Refining a minibinder against the edge of a pentapeptide repeat protein

The surface covered by the binder lay near the amino terminus of the target, a pentapeptide repeat protein from the Terrabacteria group. There a loop led into short strands, offering backbone for hydrogen bonding alongside several hydrophobic side chains. All structures and binding effects described here were computed, and none was measured in an experiment.

Target sequence: MLSKDALWNCENVTVYDSFISGEYLGWNSKNLTFVNCIIESLQGLCYIDNLKMKNCQLLNTTLAFEYSTVDVQINGNIDSVINPSGGVIRAEGIDELIMDETKIDPEKTQVITGEIKYAV

Starting binder, 73 residues: LSNMKPELELANEEGSTTLVVEYDEDKEEFTVETDDEKETVLAEDIDEYIFQSGFVRVIITPNGDTFNIEIYG

Predicted complex (target, then binder):
């Protein structure tokens, strides 16, 4: 089976009004934007410099945003988030939020939700 | 170093397709490909390039020394 490397190493890409499926979505990209998208990506949206998302939904997307700088607005819940580098994450909830202060500065990322479950 | 291509699976209520948008630095060309169609265009000829294949639209425009790529699914 060929590996699909969705939006790896991209620069200045904006995706509108799409349902997107792809493991490791957006890895190593710069200036990557999603508007009105539904995304399913295991370990998706990591290693991104300047990720923007507006009116997006994440399905089955775990360990998201690792080492990414973000400005994202997510409708509904995020399964899990790990070690973002900075920015703002808005969602209705996050089932598991992992911030390891030995690896990142948690104060650089503002998380705005109604419900968060922190991991050890 | 990585030879990974930017490859995407797009879907809507009508169906799904793979999308590839690739830039070849040696030829200075963009290649845009879905499951059904493939086009190649010289980067220097682009003022506004629009690719349409089924429900997928790709728009490529200049932005200084680089390009903006918009994808509609």
């Amino acid at each position: 089976m060929l590996s699909k490397d969705a939006l790896w190493n991209c620069e200045n890409v904006t995706v509108y009004d799409s349902f997107i499926s792809g493991e490791y979505l957006g890895w190593n990209s710069k200036n990557l934007t999603f508007v009105n998208c539904i995304i399913e990506s295991l370990q998706g949206l990591c290693y991104i410099d300047n990720l923007k998302m507006k009116n997006c939904q994440l399905l089955n997307t775990t360990l998201a945003f690792e080492y990414s700088t973000v400005d994202v607005q997510i409708n509904g819940n995020i399964d899990s988030v790990i070690n973002p580098s900075g920015g703002v994450i808005r969602a209705e909830g996050i089932d598991e939020l992992i911030m390891d202060e030995t690896k990142i500065d948690p104060e650089k990322t503002q998380v705005i939700t109604g419900e968060i479950k922190y991991a050890v | 170093l990585s030879n990974m291509k930017p490859e995407l699976e797009l879907a809507n209520e009508e169906g799904s397709t793979t999308l590839v948008v690739e830039y070849d630095e040696d030829k200075e060309e963009f290649t845009v490909e879905t499951d059904d169609e493939k086009e190649t265009v010289l980067a220097e000829d682009i003022d506004e390039y629009i690719f349409q294949s089924g429900f997928v639209r790709v728009i490529i425009t200049p932005n200084g020394d680089t390009f903006n790529i918009e994808i509609y699914g």

The binder met this surface with its first and seventh strands. The first formed backbone hydrogen bonds with target Ala6, Phe19 and Ser21, and the seventh with target Asn12, Thr14 and Tyr16. Each trial applied substitutions to the incumbent, the leading design at that point, and was judged against it. Substitutions always refer to binder residues.

Trial 1 combined Met4His in the first strand with Ile71Trp in the seventh. Met4 had rested against target Trp8, while Ile71 touched target Val15 and made backbone hydrogen bonds with Thr14 and Tyr16. The pair was predicted to destabilize the complex severely. No reliable binding arrangement emerged. A bulky indole may have crowded the paired strands, although the histidine could also have contributed.

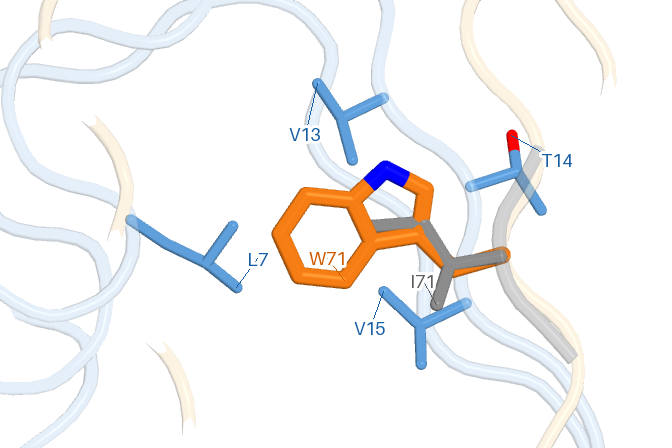
Ile71Trp near target Leu7, Val13, Thr14 and Val15, with the old side chain in gray, the new one in orange and target residues in blue. Each close-up shows one of several predicted models, with close polar atoms joined by dashes; only those that persist from model to model count as bonds in the text.

Trial 2 made Ala11Ser in the first strand and Thr31Ile in the third. Ala11 had shared a backbone hydrogen bond with target Phe19, and Thr31 had no persistent contact with the target. Predicted affinity increased, and the variant became the incumbent. Ser11 kept the bond and also lay against Phe19, while Ile31 stayed off the interface. The slightly larger serine may have improved the fit, but isoleucine favors strands and might have helped the fold.

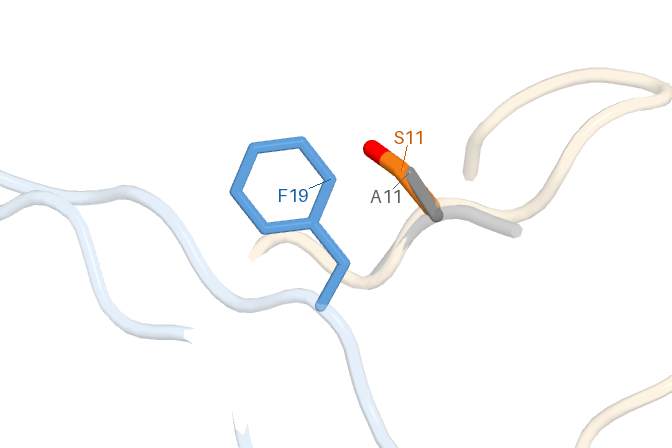
Ala11Ser beside target Phe19.

Trial 3 paired Met4Tyr with Gln52Asp in the fifth strand. Met4 now only grazed target Trp8, and Gln52 made no lasting contact. The predicted effect was strongly negative. The binder shifted on the target, with Tyr4 brushing target Glu11 and Asp52 making no steady contact. The ring may have fitted poorly, or aspartate, a poor strand former, may have unsettled the binder.

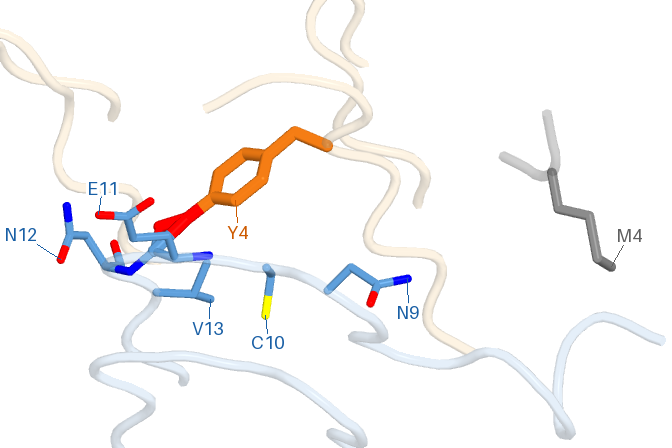
Met4Tyr near target Asn9 through Val13, with the old binder superposed on the new pose.

Trial 4 tested Ile71Val alone, shortening the side chain that touched target Val15 amid the backbone bonds to Thr14 and Tyr16. This was expected to hurt binding. Val71 retained those contacts, but the binder moved, bringing its Glu22 against target Ser3. Valine is just one carbon smaller than isoleucine, which suggests that this site needed to be filled closely.

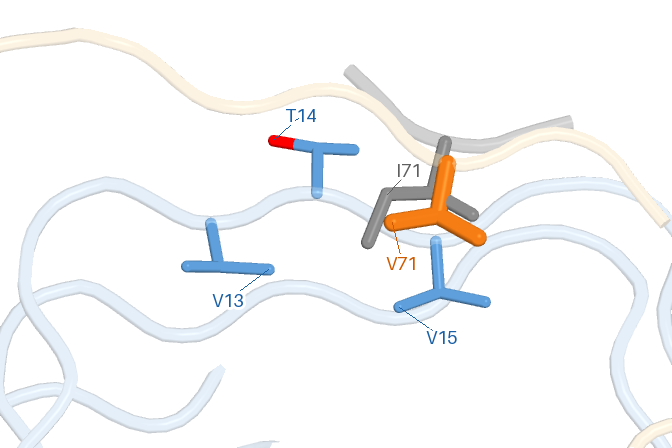
Ile71Val beside target Val13, Thr14 and Val15.

Trial 5 introduced Glu7Leu in the first strand and Tyr72Ser in the seventh. Glu7 had made a backbone hydrogen bond with target Ala6, and Tyr72 had leaned on target Tyr16. Together they were predicted to be highly damaging, and the model could not place the binder with confidence. Losing a polar side chain at one strand and an aromatic ring at the other may have weakened both sides of the interface.

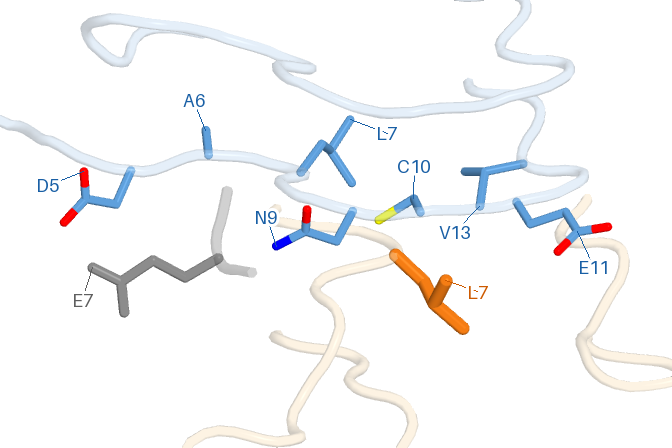
Glu7Leu near target Asp5, Ala6 and Leu7, with the variant superposed on the earlier design's pose.

Trial 6 replaced the ring lying against target Tyr16 through the single substitution Tyr72Arg. Predicted affinity decreased. Arg72 still touched Tyr16 and added a salt bridge with target Asp17. Exposed salt bridges often yield little because water already solvates both charges, and this one apparently did not make up for the ring.

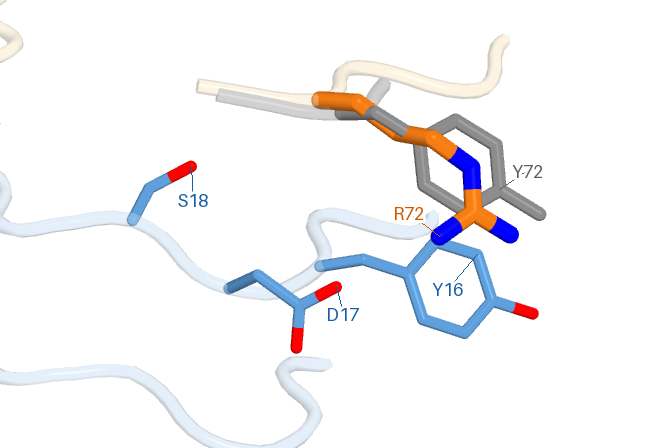
Tyr72Arg with target Tyr16, Asp17 and Ser18.

Trial 7 put a negative charge at the same position, next to target Tyr16, with Tyr72Glu. The change was predicted to destabilize the complex. Glu72 maintained contact with Tyr16. Repulsion from target Asp17 was possible, but since both charges had fared worse than tyrosine, loss of the broad aromatic surface was the simpler explanation.

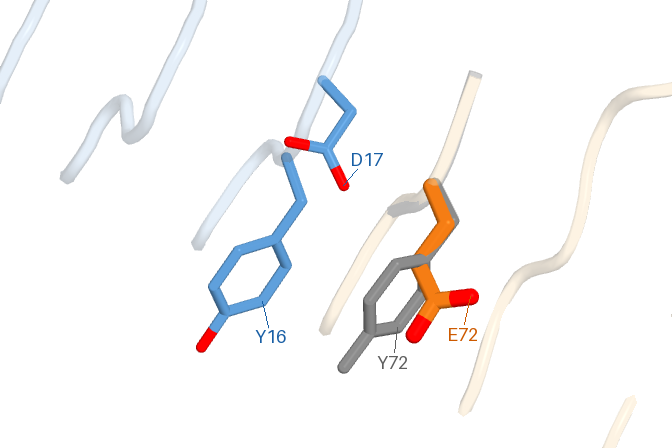
Tyr72Glu with target Tyr16 and Asp17.

Trial 8 brought together Glu9Val in the first strand and Lys38Val in the fourth. Glu9 had touched target Ser21 and shared a backbone hydrogen bond with it, whereas Lys38 had no regular partner on the target. The pair was predicted to be advantageous and was carried forward. Val9 preserved the Ser21 interactions, and Val38 remained off the interface. Elsewhere, binder Lys5, Pro6 and Ile69 gained contacts with target Asp5, Glu23 and Leu2, respectively. Valine suits strands, so either substitution might have steadied the binder's sheet.

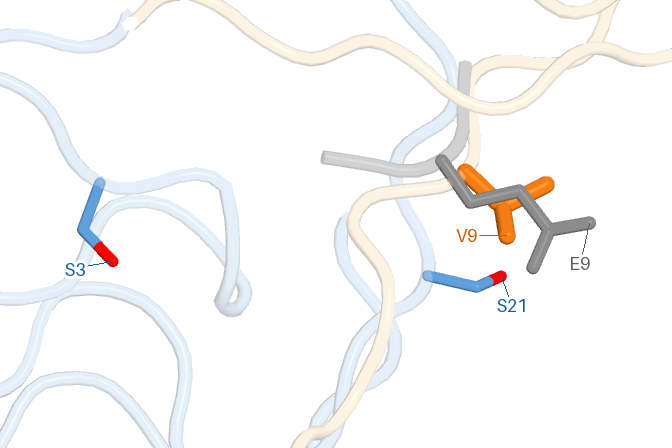
Glu9Val with target Ser3 and Ser21.

Trial 9 trimmed neighboring side chains with Ile71Val and Tyr72Ala. The originals had covered target Val15 and Tyr16, with Ile71 also bonded to the target backbone. A large decrease in affinity was predicted, and no dependable pose was found. Valine alone had already been unfavorable in an earlier incumbent, and removing the adjacent ring probably compounded the loss.

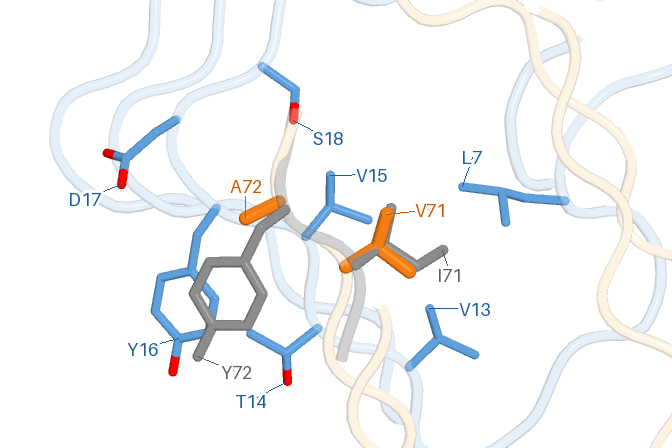
Ile71Val and Tyr72Ala with target Leu7 and Val13 through Ser18.

Trial 10 made Pro6Phe in the first strand. In the incumbent, Pro6 touched target Trp8 and Glu23 and had a backbone hydrogen bond with Ala6. The substitution was predicted to stabilize the complex, making this variant the new incumbent. Phe6 settled against target Leu7, Cys10 and Val13. Binder Met4 gained contact with target Cys10, and binder Glu7 touched target Lys4 and bonded to the backbone of Asp5. In exchange, binder Lys5, Leu8 and Val20 lost their respective contacts with target Asp5, Ala6 and Lys4. The ring probably buried a hydrophobic patch, and replacing proline, which lacks an amide hydrogen, may also have eased strand pairing.

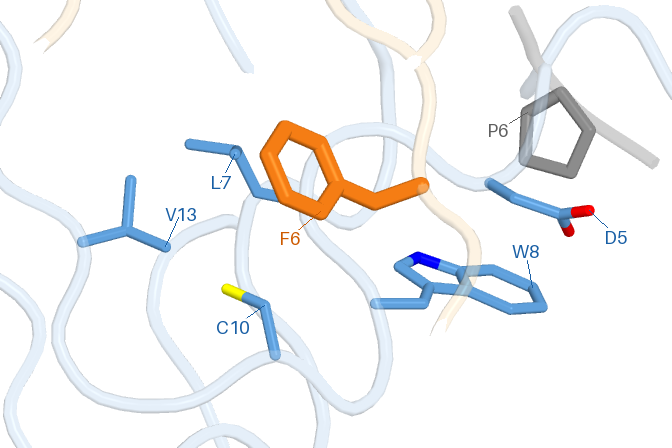
Pro6Phe among target Asp5, Leu7, Trp8, Cys10 and Val13, with the old binder superposed on the new pose.

Trial 11 altered the seventh strand with Ile69Leu and Tyr72Ser. Ile69 had touched target Val13 and formed backbone hydrogen bonds with Asn12 and Thr14, while Tyr72 lay against target Tyr16. The predicted effect was negative. Both new residues kept those contacts, but binder Phe6 lost touch with target Val13. Leucine's different branching may have disturbed that cluster, although the missing ring at position 72 could also account for the result.

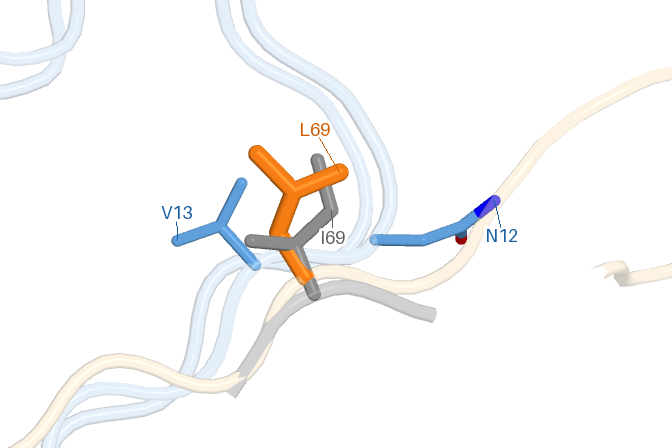
Ile69Leu beside target Asn12 and Val13.

Trial 12 tested Leu8Val in the first strand, where leucine reached target Leu7, Val15 and Ile20. It was predicted to be tolerated, with essentially no change, and the incumbent stayed. Val8 touched Leu7 and Ile20 but no longer Val15, and the backbone bond from binder Glu7 to target Asp5 disappeared. Those interactions were perhaps dispensable, or offset by valine's preference for strands.

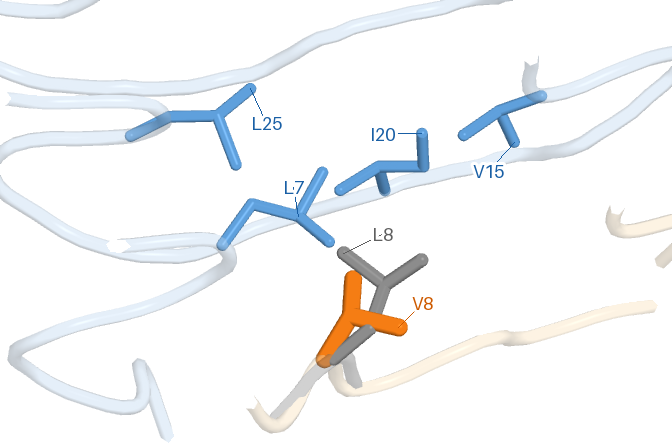
Leu8Val among target Leu7, Val15, Ile20 and Leu25.

Trial 13 combined Phe6Met and Leu8Tyr. Both original residues had touched target Leu7, with Phe6 also covering Cys10 and Val13, and Leu8 covering Val15 and Ile20. The combination was expected to hurt badly. Met6 retained Cys10 and Val13, and Tyr8 met Ile20 and Leu25, but neither touched Leu7. Binder Glu7 also lost its backbone bonds to target Asp5 and Leu7. Reshaping both of its neighbors apparently loosened this stretch from the target loop.

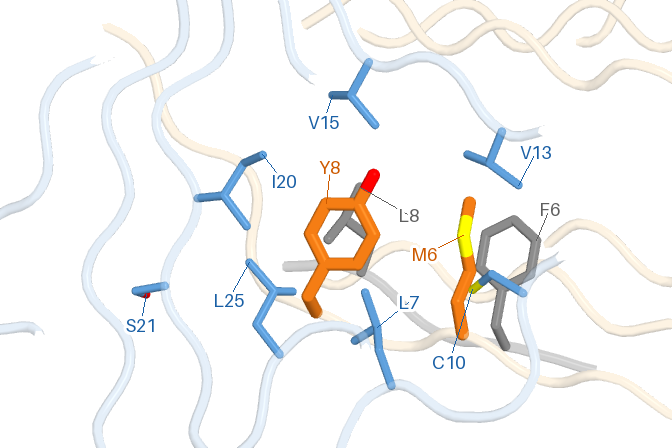
Phe6Met and Leu8Tyr among target Leu7, Cys10, Val13, Val15, Ile20 and Leu25.

Trial 14 paired Glu7Leu with Asn68Phe in the seventh strand. Glu7 had touched target Lys4 and bonded to the backbone of Asp5 and Leu7, while Asn68 only skimmed target Asn12. The substitutions were predicted to be very damaging, leaving no trustworthy model of the complex. Leucine at position 7 had now appeared in two such variants, hinting that it suited these polar surroundings poorly, though it was never tested alone.

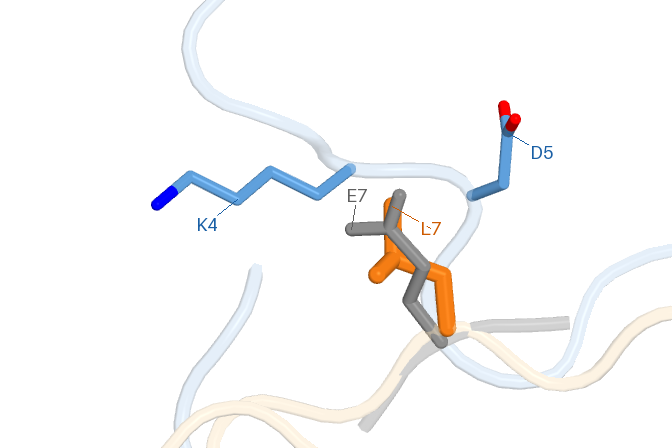
Glu7Leu beside target Lys4 and Asp5, with the variant superposed on the earlier design's pose.

Trial 15 made Leu8Tyr by itself, replacing the side chain nestled among target Leu7, Val15 and Ile20. Predicted affinity fell. Tyr8 touched target Trp8, Ile20, Gly22 and Leu25 and hydrogen bonded to the backbone of Tyr24, while binder Leu10 gained contact with Ile20. However, binder Phe6 lost target Cys10 and Val13, and binder Glu7 lost target Lys4. The ring seemed too large for the site, finding new partners at its neighbors' expense. The milder decline than in trial 13 suggested that Phe6Met had added to the damage there.

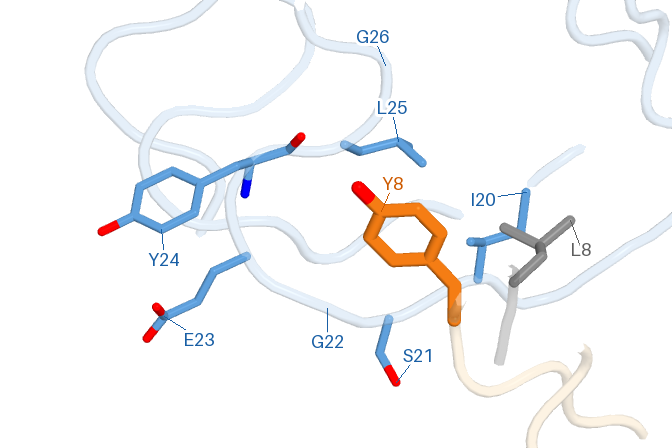
Leu8Tyr beside target Ile20 through Gly26.

Trial 16 tested Glu7Asn, at the residue that touched target Lys4 and paired with the backbone of Asp5 and Leu7. The predicted effect was about neutral, so the incumbent was retained. Asn7 kept the backbone bond with Leu7 and formed hydrogen bonds with target Ser3 and the backbone of Asp5. A negative charge therefore appeared unnecessary when another polar group could engage the loop.

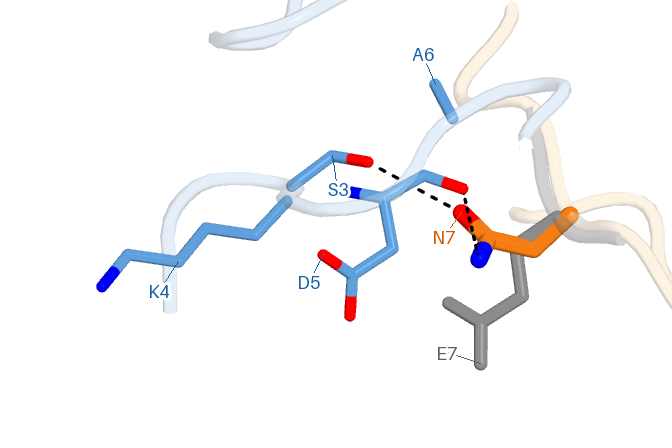
Glu7Asn beside target Ser3, Lys4, Asp5 and Ala6.

Trial 17 introduced Ile71Tyr, where isoleucine met target Val15 and bonded to the backbone of Thr14 and Tyr16. This was predicted to destabilize the complex greatly, and no convincing bound arrangement remained. Taken with the valine and tryptophan variants, the result suggested a snug site that accommodated isoleucine better than either a smaller side chain or a large ring.

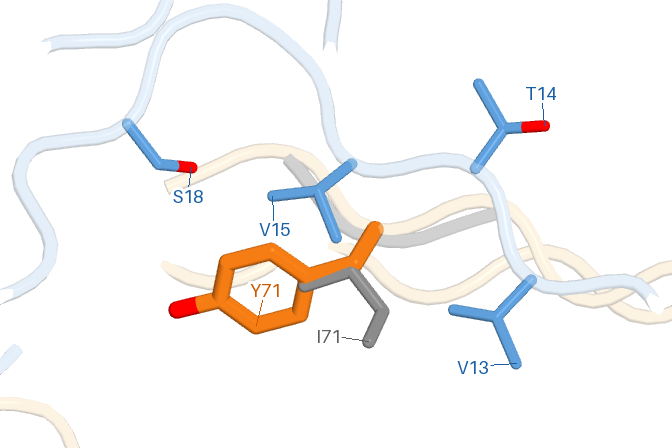
Ile71Tyr near target Val13, Thr14, Val15 and Ser18.

The best design overall was the incumbent from trial 10, carrying Pro6Phe, Glu9Val, Ala11Ser, Thr31Ile and Lys38Val. Its predicted binding was far better than that of the starting design, and its interface was modelled with confidence.

Final binder: LSNMKFELVLSNEEGSTTLVVEYDEDKEEFIVETDDEVETVLAEDIDEYIFQSGFVRVIITPNGDTFNIEIYG

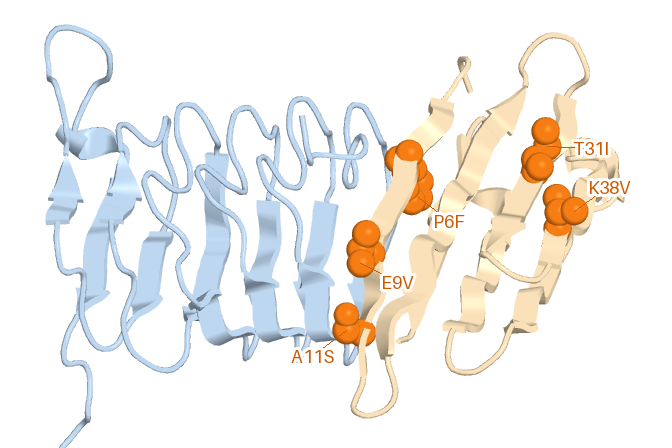
The whole final complex, with the target in pale blue, the binder in pale orange and side chains that differ from the start as orange spheres.

For this target, the predictions favored backbone pairing on both sides of a closely fitted hydrophobic patch. In the first strand, binder positions 7 and 11 bonded to target Asp5, Leu7 and Phe19. At the other side, binder positions 69, 71 and 73 bonded to target Asn12, Thr14, Tyr16 and Ser18. The preferred side chains were phenylalanine at binder position 6, against target Leu7, Cys10 and Val13; leucine or valine at 8, against Leu7 and Ile20; isoleucine at 71, against Val15; and tyrosine at 72, against Tyr16. Position 7 accepted polar glutamate or asparagine. Isoleucine at 69, serine at 11 and valine at 9 were reasonable choices, though none was isolated.

The predictions argued against large rings at 8 or 71, shortening Ile71, trading Tyr72 for a charged residue and, less certainly, a small residue at 72 or leucine at 7. A new salt bridge or hydrogen bond was not favored when it came at the cost of the existing hydrophobic fit.